User: The target is an ESAT-6-like protein: MTGAFSAQTSEMLGASDLAADAARDLQQELERLTQRWEDIASTWDGRSARAFRPEWDEWTKGAAKVIEALNGTAKLLAQHAYTFVDTDAGSRQNISGA

The starting minibinder is: SWEEFVKAAKEALKSGSPEEAEILKVAILEKFKEFLAEKAKEYLKIAKEYEEKFAKAKTKEEREKVIKEYKKKAKELNKQIDEALEILEEL

In silico complex, binder last:
């Protein structure tokens, strides 16, 4: 590693942290809401609870996709931050040696 | 729009050098992060709104009404996410 650290690298790592933070916040709320929903649904009649469950499952699937995409974006931003450092600090001649 | 941005970015990626492609990929990732963070806020807003409505639904009719409203909002948001992810995967 060249060890160079630029303002652009810092900004990209900050964006990576923000993406990971957003994913963690959504995941924490999903866990809290899932428990709250189960408590609430336990007081409902069986027909209503059965009708609701697929709709809750669909929402959690969508939210999980956002969480996964945010975490993946955070990883890619961090990886590319160091690519800019390598490019600016000097070209690497041995691409196959990655 | 997000869709228009991604399409333009994909065409630019095909014609650019490896260095230009790297810069553009970072720009796409930054824009995608902003989009995803906004959608995360929308999921939380809907979930918090309906948490209270679900807790207050006491009759079968009230529960059916809240379930229908929730289904519509969740379906719209999930569709936006699916479409955005499909477009990005083509990059």
């Amino acid at each position: 590693m060249t060890g160079a650290f630029s303002a652009q690298t810092s900004e990209m790592l900050g964006a990576s942290d923000l993406a990971a933070d957003a994913a963690r916040d959504l995941q924490q709320e999903l866990e809290r809401l899932t428990q709250r929903w189960e408590d609430i649904a336990s007081t409902w009649d069986g027909r209503s609870a059965r009708a609701f469950r697929p709709e809750w499952d669909e929402w959690t699937k969508g939210a999980a996709k956002v969480i996964e995409a945010l975490n993946g974006t955070a990883k890619l931003l961090a990886q590319h931050a160091y690519t800019f450092v390598d490019t600016d600090a000097g070209s690497r001649q041995n691409i196959s040696g990655a | 729009s997000w869709e228009e941005f991604v399409k333009a970015a994909k065409e630019a990626l095909k014609s650019g050098s490896p260095e230009e492609a790297e810069i553009l990929k970072v720009a796409i990732l930054e824009k995608f992060k902003e989009f995803l963070a906004e959608k995360a806020k929308e999921y939380l807003k809907i979930a918090k709104e309906y948490e209270e409505k679900f807790a207050k639904a006491k009759t079968k009719e009230e529960r059916e009404k809240v379930i229908k409203e929730y289904k519509k909002k969740a379906k719209e948001l999930n569709k936006q996410i699916d479409e955005a992810l499909e477009i990005l995967e083509e990059l």

Advisor: All structures and binding effects here are computed predictions, not measurements.

User: Does swapping the binder's valine 26 to isoleucine, lysine 60 to glutamate, isoleucine 67 to valine and isoleucine 81 to leucine strengthen predicted binding?

Advisor: No, predicted binding gets much weaker, so the starting design remains the current lead. Glu60 removes a like-charge pairing with target Arg47, but the shorter Val67 loses target Trp44, Ala51 and Phe52, and Ile26 loses target His80 and Phe84. The lost packing probably outweighs the charge relief.

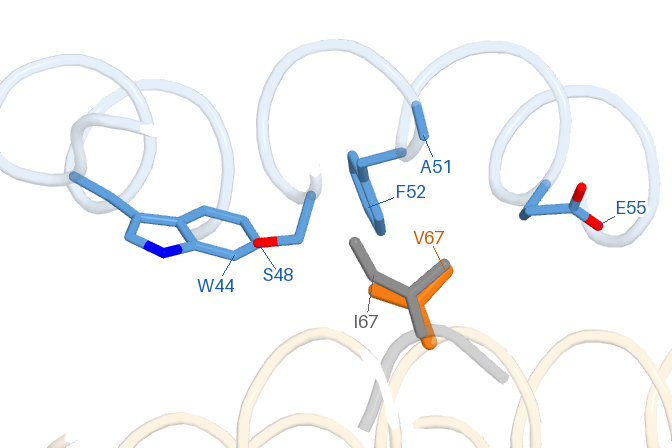
Isoleucine 67 to valine near target Trp44 and Phe52, with the old side chain gray, the new orange and target residues blue. Dashes in these pictures mark polar contacts in a single prediction; a bond that most other predictions lack is treated as absent in the text.

User: Imagine the current lead with glutamate 30 to glutamine and asparagine 78 to arginine. How does modelled affinity compare?

Advisor: It comes out far lower, with no reliable binding arrangement predicted. Glu30 only grazes the target, while Asn78 hydrogen-bonds to the backbone of target Glu58. A long arginine may fit poorly there, though neither swap is isolated.

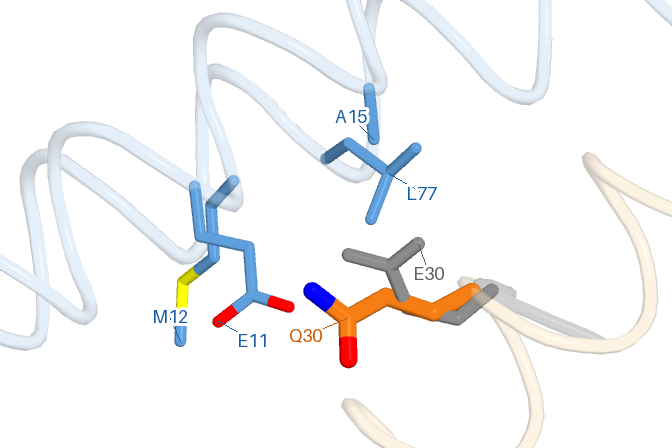
Glutamate 30 to glutamine near target Glu11, Met12 and Ala15.

User: What would you expect from lysine 33 to valine, lysine 48 to arginine, glutamate 51 to leucine and alanine 74 to arginine?

Advisor: Expect stronger binding; this mutant becomes the current lead. Leu51 gives up glutamate's salt bridge to target Arg36 but reaches target Trp37 and Trp56, whose rings suit a nonpolar neighbor. Arg48 forms a salt bridge with target Glu29, Arg74 pairs with target Glu55 and Glu58, and Val33 rests against target Leu18, Ala19 and Thr73. Both packing and charge pairing may contribute.

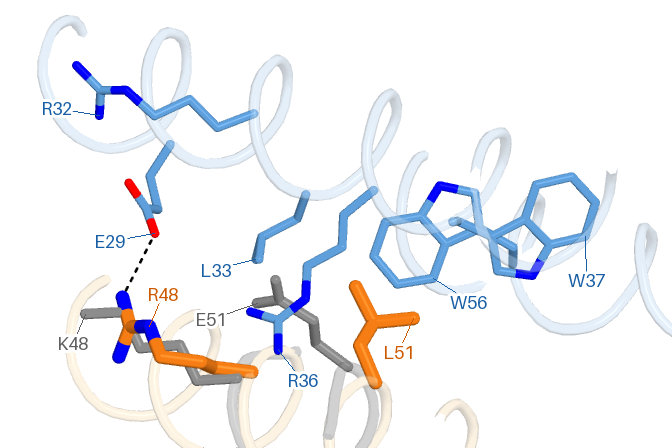
Glutamate 51 to leucine and lysine 48 to arginine near target Glu29, Trp37 and Trp56.

User: In which direction do leucine 29 to asparagine, tyrosine 43 to valine and alanine 47 to lysine push binding?

Advisor: Sharply downward, in a prediction that cannot place the binder reliably. In the current lead, all three positions pack against the target, with Ala47 against target Trp56 and Trp59. Burying lysine's charge there is plausibly costly, as is shrinking the neighboring Tyr43.

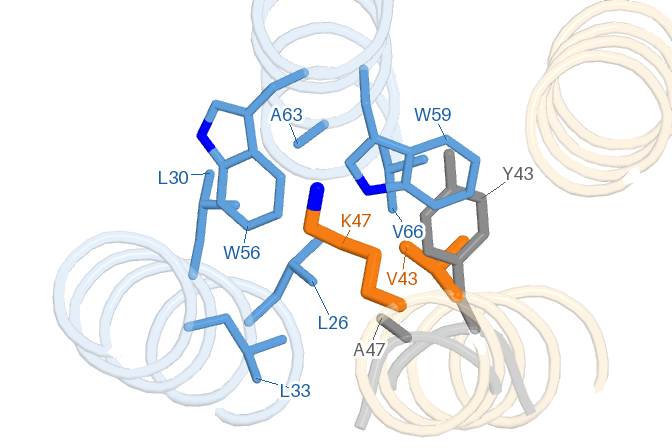
Alanine 47 to lysine and tyrosine 43 to valine near target Trp56, Trp59 and Ala63.

User: Would arginine 48 to phenylalanine with leucine 51 to phenylalanine hurt the binder's grip?

Advisor: Yes, predicted binding weakens greatly, and no dependable complex emerges. Phenylalanine cannot keep Arg48's salt bridge to target Glu29, and a rigid ring may not fit Leu51's place among target Leu33, Trp37 and Trp56.

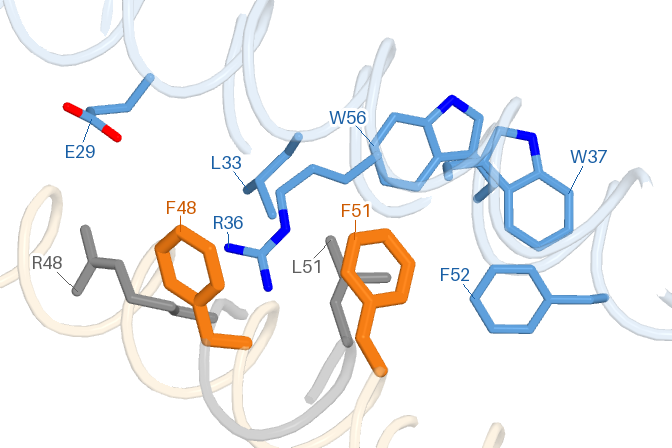
Leucine 51 and arginine 48 to phenylalanine near target Glu29, Leu33 and Trp37.

User: Does binding survive alanine 40 to serine, tyrosine 70 to tryptophan and leucine 85 to tyrosine intact?

Advisor: Yes, computed binding is about the same, and the current lead stays. Trp70 lies against target Phe52, Trp56 and Trp59, where tyrosine makes little contact, but binder Ala47 loses target Trp56. The changes may offset each other.

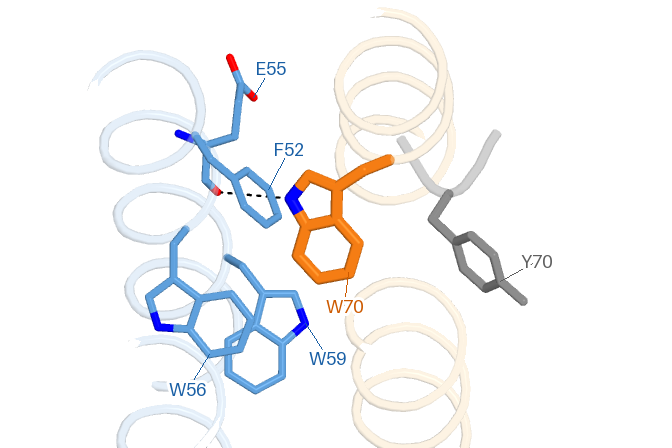
Tyrosine 70 to tryptophan near target Phe52, Trp56 and Trp59.

User: Do alanine 47 to methionine and isoleucine 67 to asparagine strengthen the modelled hold?

Advisor: Yes, predicted binding strengthens, making this the current lead. Met47 keeps alanine's contacts with target Trp56 and Trp59 and extends to target Leu30 and Thr60, suggesting that its flexible, nonpolar chain fills spare room. Asn67 keeps target Glu55 but loses Phe52. Their separate effects are unknown.

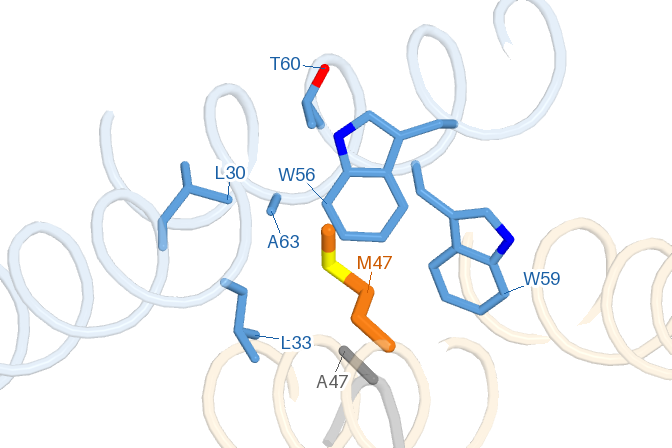
Alanine 47 to methionine near target Leu30, Trp56, Trp59 and Thr60.

User: Imagine a mutant differing only by leucine 29 to glutamine and leucine 36 to tyrosine. How does it compare?

Advisor: Predicted affinity is comparable, so neither swap is kept. Gln29 adds a hydrogen bond to target His80 and Tyr36 reaches target Val66, both retaining the leucines' partners. These extra contacts bring no evident benefit.

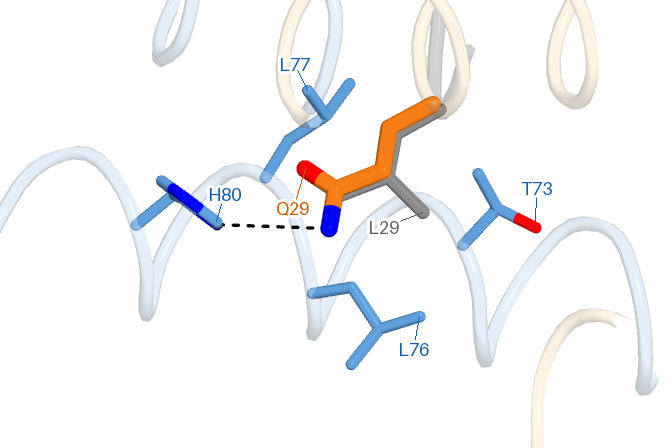
Leucine 29 to glutamine near target Leu76, Leu77 and His80.

User: What would you expect from methionine 47 to aspartate, leucine 51 to lysine and asparagine 78 to histidine?

Advisor: Expect far weaker binding, with no trustworthy placement. Met47 and Leu51 cover a hydrophobic target patch including Leu30, Leu33, Trp37 and Trp56. Charged replacements would have to shed water to sit there, probably with little compensation.

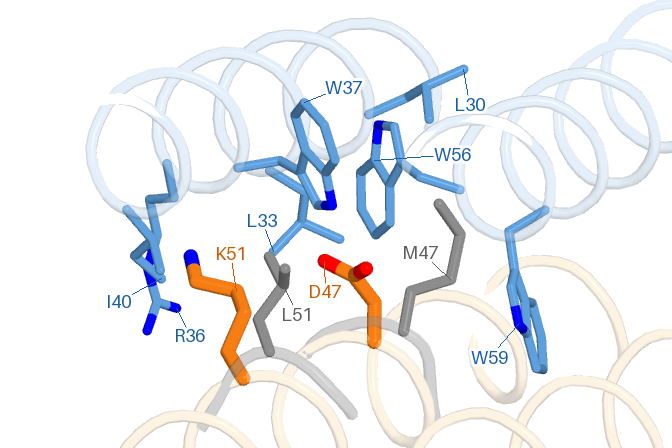
Leucine 51 to lysine and methionine 47 to aspartate, overlaid on the earlier design's pose near target Leu33, Trp37 and Trp56.

User: Which way do asparagine 67 to threonine and lysine 71 to isoleucine push binding?

Advisor: Nowhere much, by the prediction, so the current lead stands. Both positions touch target Glu55 before and after, which suggests that this contact tolerates varied chemistry.

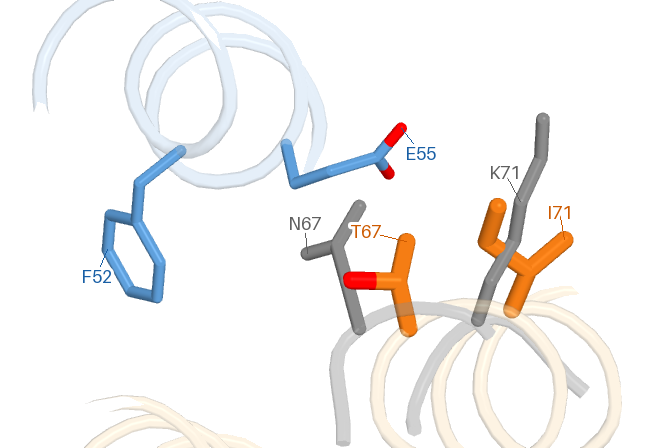
Asparagine 67 to threonine and lysine 71 to isoleucine near target Phe52 and Glu55.

User: Would leucine 29 to proline, tyrosine 50 to methionine and phenylalanine 54 to aspartate hurt the grip?

Advisor: No, binding is predicted to hold roughly steady, though the swaps are not adopted. Met50 preserves contact with target Trp56 and Trp59, but Pro29 loses target Leu76, and Asp54 largely gives up target Trp44 and Phe52. The contacts do not explain this tolerance.

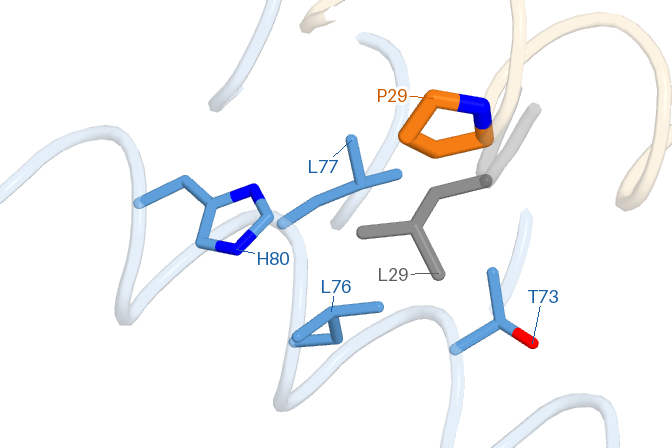
Leucine 29 to proline near target Leu76 and Leu77.

User: Does binding survive leucine 44 to glutamine, leucine 51 to aspartate and arginine 74 to leucine?

Advisor: No, modelled binding weakens greatly. Asp51 gains a salt bridge to target Arg36 but loses Trp37, Ile40 and Trp56. Gln44 loses target Leu30 and Leu33, and Leu74 cannot pair with target Glu55 and Glu58. The new bridge apparently cannot repay those losses.

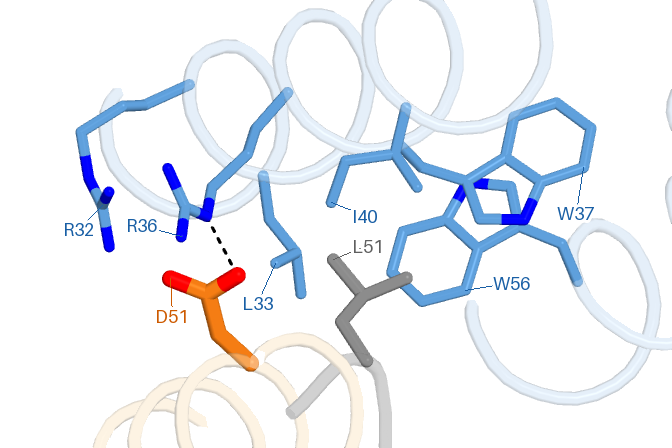
Leucine 51 to aspartate near target Arg36, Trp37 and Trp56.

User: Do leucine 29 to isoleucine, methionine 47 to arginine, phenylalanine 54 to isoleucine and arginine 74 to alanine strengthen the computed hold?

Advisor: No, predicted binding gets weaker. Arg47 still lies against target Trp56 and Trp59 but brings charge to a nonpolar site, while Ala74 forfeits the salt bridges to target Glu55 and Glu58. Either could contribute.

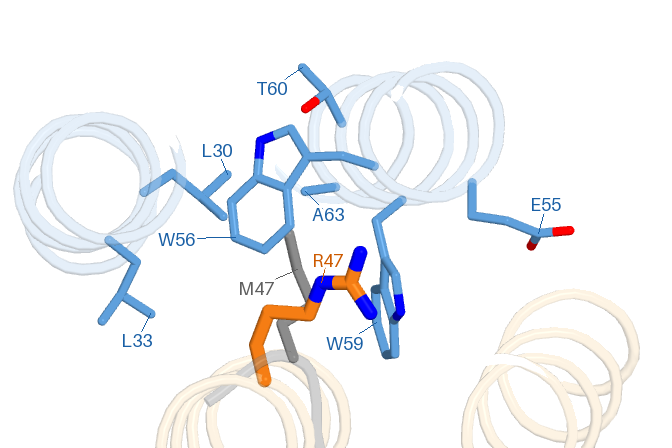
Methionine 47 to arginine near target Leu33, Trp56 and Trp59.

User: Imagine tyrosine 43 to glycine, tyrosine 50 to glutamine, alanine 55 to methionine and asparagine 67 to tyrosine. How does that mutant compare?

Advisor: Its computed affinity is far lower. Tyr43 covers target Trp59, Gly62 and Ala63, where small residues leave room for a ring. Glycine leaves that surface mostly bare and may loosen the binder's helix. Gln50 also trades packing against target Trp56 and Trp59 for a hydrogen bond to the latter.

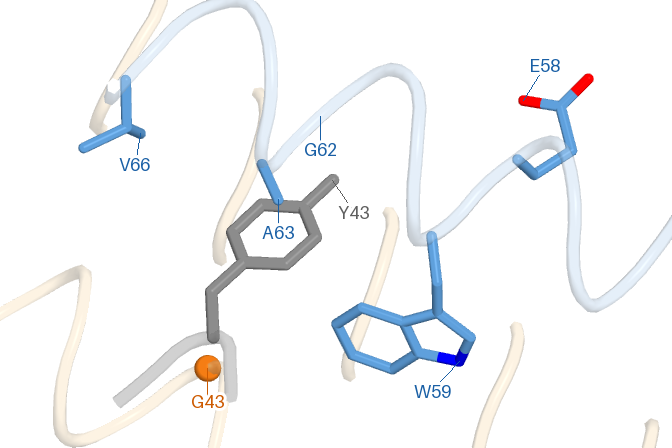
Tyrosine 43 to glycine near target Trp59, Gly62 and Ala63.

User: What would you expect from valine 33 to lysine with leucine 51 to aspartate?

Advisor: Expect much weaker binding. Asp51 merely brushes target Trp37, whereas leucine nestles among target Leu33, Trp37, Ile40 and Trp56. That loss seems the likelier cause, although Lys33 also loses target Thr73.

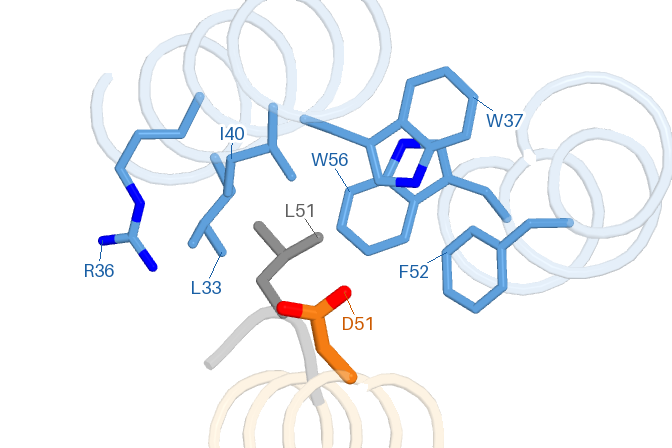
Leucine 51 to aspartate near target Leu33, Trp37 and Ile40.

User: In which direction do leucine 44 to valine, leucine 51 to tyrosine, phenylalanine 54 to valine and tyrosine 70 to histidine push binding?

Advisor: Steeply downward, as modelled. Tyr51 keeps leucine's partners, but Val44 loses target Leu26, Leu30 and Leu33, Val54 loses target Phe52, and His70 leaves target Trp59 for Glu55. Thinner hydrophobic coverage may be responsible.

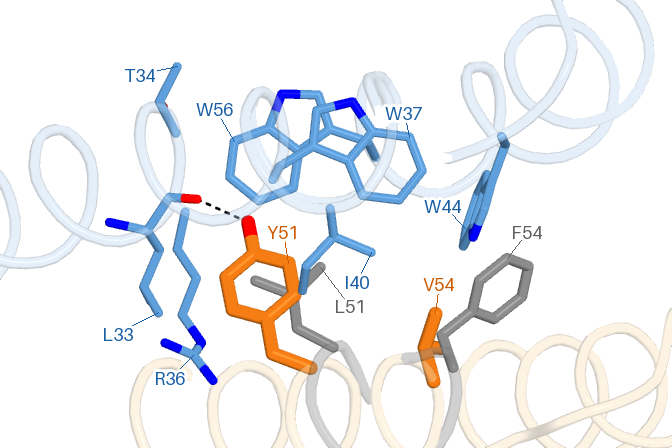
Leucine 51 to tyrosine and phenylalanine 54 to valine near target Leu33, Trp37 and Trp44.

User: Would tyrosine 43 to alanine, asparagine 67 to tyrosine and isoleucine 81 to leucine hurt the grip?

Advisor: Yes, the predicted loss is large. Ala43 gives up most of the ring's contact with target Trp59, Gly62 and Ala63, while Leu81 keeps target Val66. This again suggests Tyr43 matters, but the Gly43 and Ala43 mutants both carry Tyr67, which could share the blame.

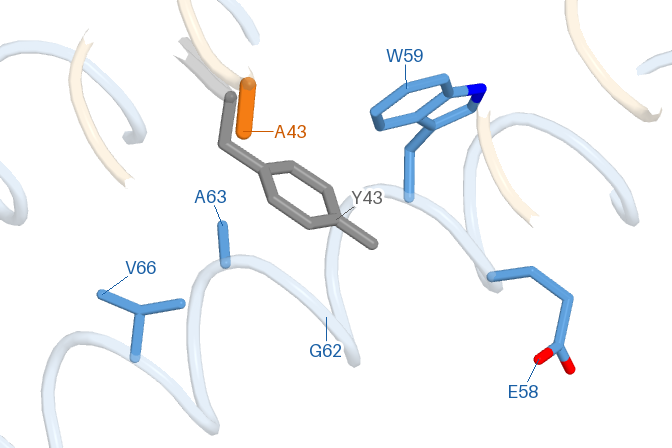
Tyrosine 43 to alanine near target Trp59, Gly62 and Ala63.

User: Does binding survive leucine 36 to isoleucine, phenylalanine 54 to lysine and asparagine 67 to isoleucine intact?

Advisor: No, computed binding falls sharply. Ile36 loses target Ala69, Lys54 loses target Phe52, and binder Met47 and Tyr50 slip off target Leu30 and Trp56, respectively. Since Asp54 and Ile67 are tolerated in other designs, the contacts offer no clear culprit.

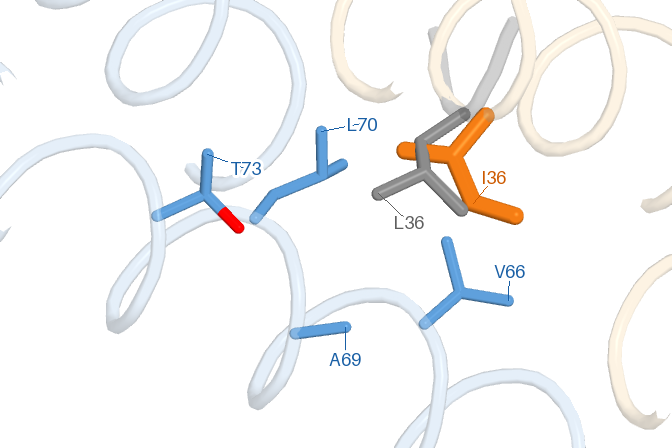
Leucine 36 to isoleucine near target Ala69 and Leu70.

User: Do valine 26 to proline, tyrosine 50 to phenylalanine and phenylalanine 54 to methionine strengthen the modelled hold?

Advisor: Yes, predicted binding improves, and this mutant becomes the current lead. Phe50 keeps target Trp56 and Trp59 and adds Trp37, perhaps because a ring without the hydroxyl better suits that cluster. Met54 retains target Trp44 and Phe52, and Pro26 gains target His80, which loses its hydrogen bond to binder Glu22. No swap can take sole credit.

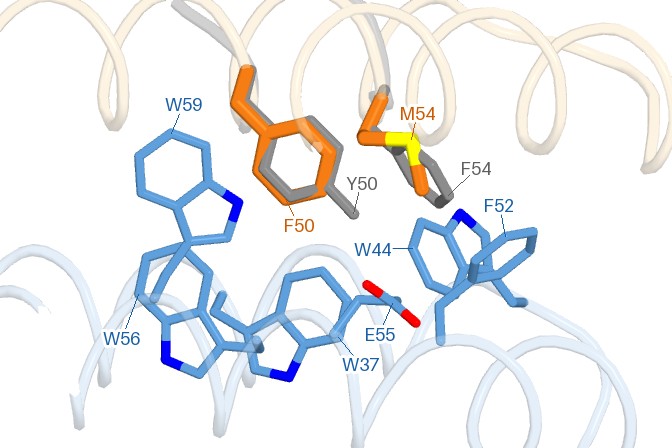
Tyrosine 50 to phenylalanine and phenylalanine 54 to methionine near target Trp37, Trp44, Phe52 and Trp56.

User: Which design comes out best overall?

Advisor: That mutant, which is predicted to bind far better than the starting design: SWEEFVKAAKEALKSGSPEEAEILKPAILEKFVEFLAEKAKEYLKIMREFLEKMAKAKTKEEREKVNKEYKKKRKELNKQIDEALEILEEL

It carries forward Pro26, Val33, Met47, Arg48, Phe50, Leu51, Met54, Asn67 and Arg74.

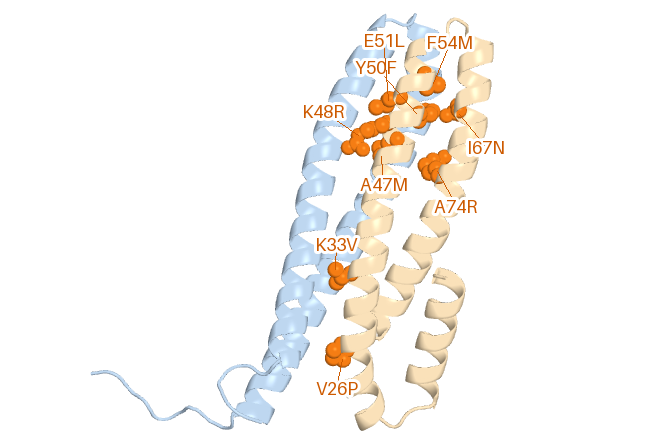
The final complex, with the target pale blue, the binder pale orange and side chains that differ from the start as orange spheres.

User: What does this target want from a binder?

Advisor: The predictions favor a nonpolar face on the binder's second helix, covering the target's Trp37, Trp56, Trp59 and nearby leucines. On the binder, that means a ring at 43, leucines at 44 and 51, flexible methionine at 47 and phenylalanine at 50. Alongside, they favor arginines at 48 and 74 to pair with target Glu29, Glu55 and Glu58. Binder Val33 and Leu36 extend the packing, while positions 29, 54 and 67 accept several kinds of side chain in some combinations.

The predictions disfavor charge at binder positions 47 and 51, large rings at 51, small residues at 43, and losing Leu44's packing or the arginines' salt bridges. Because the swaps come in groups, each preference is an inference.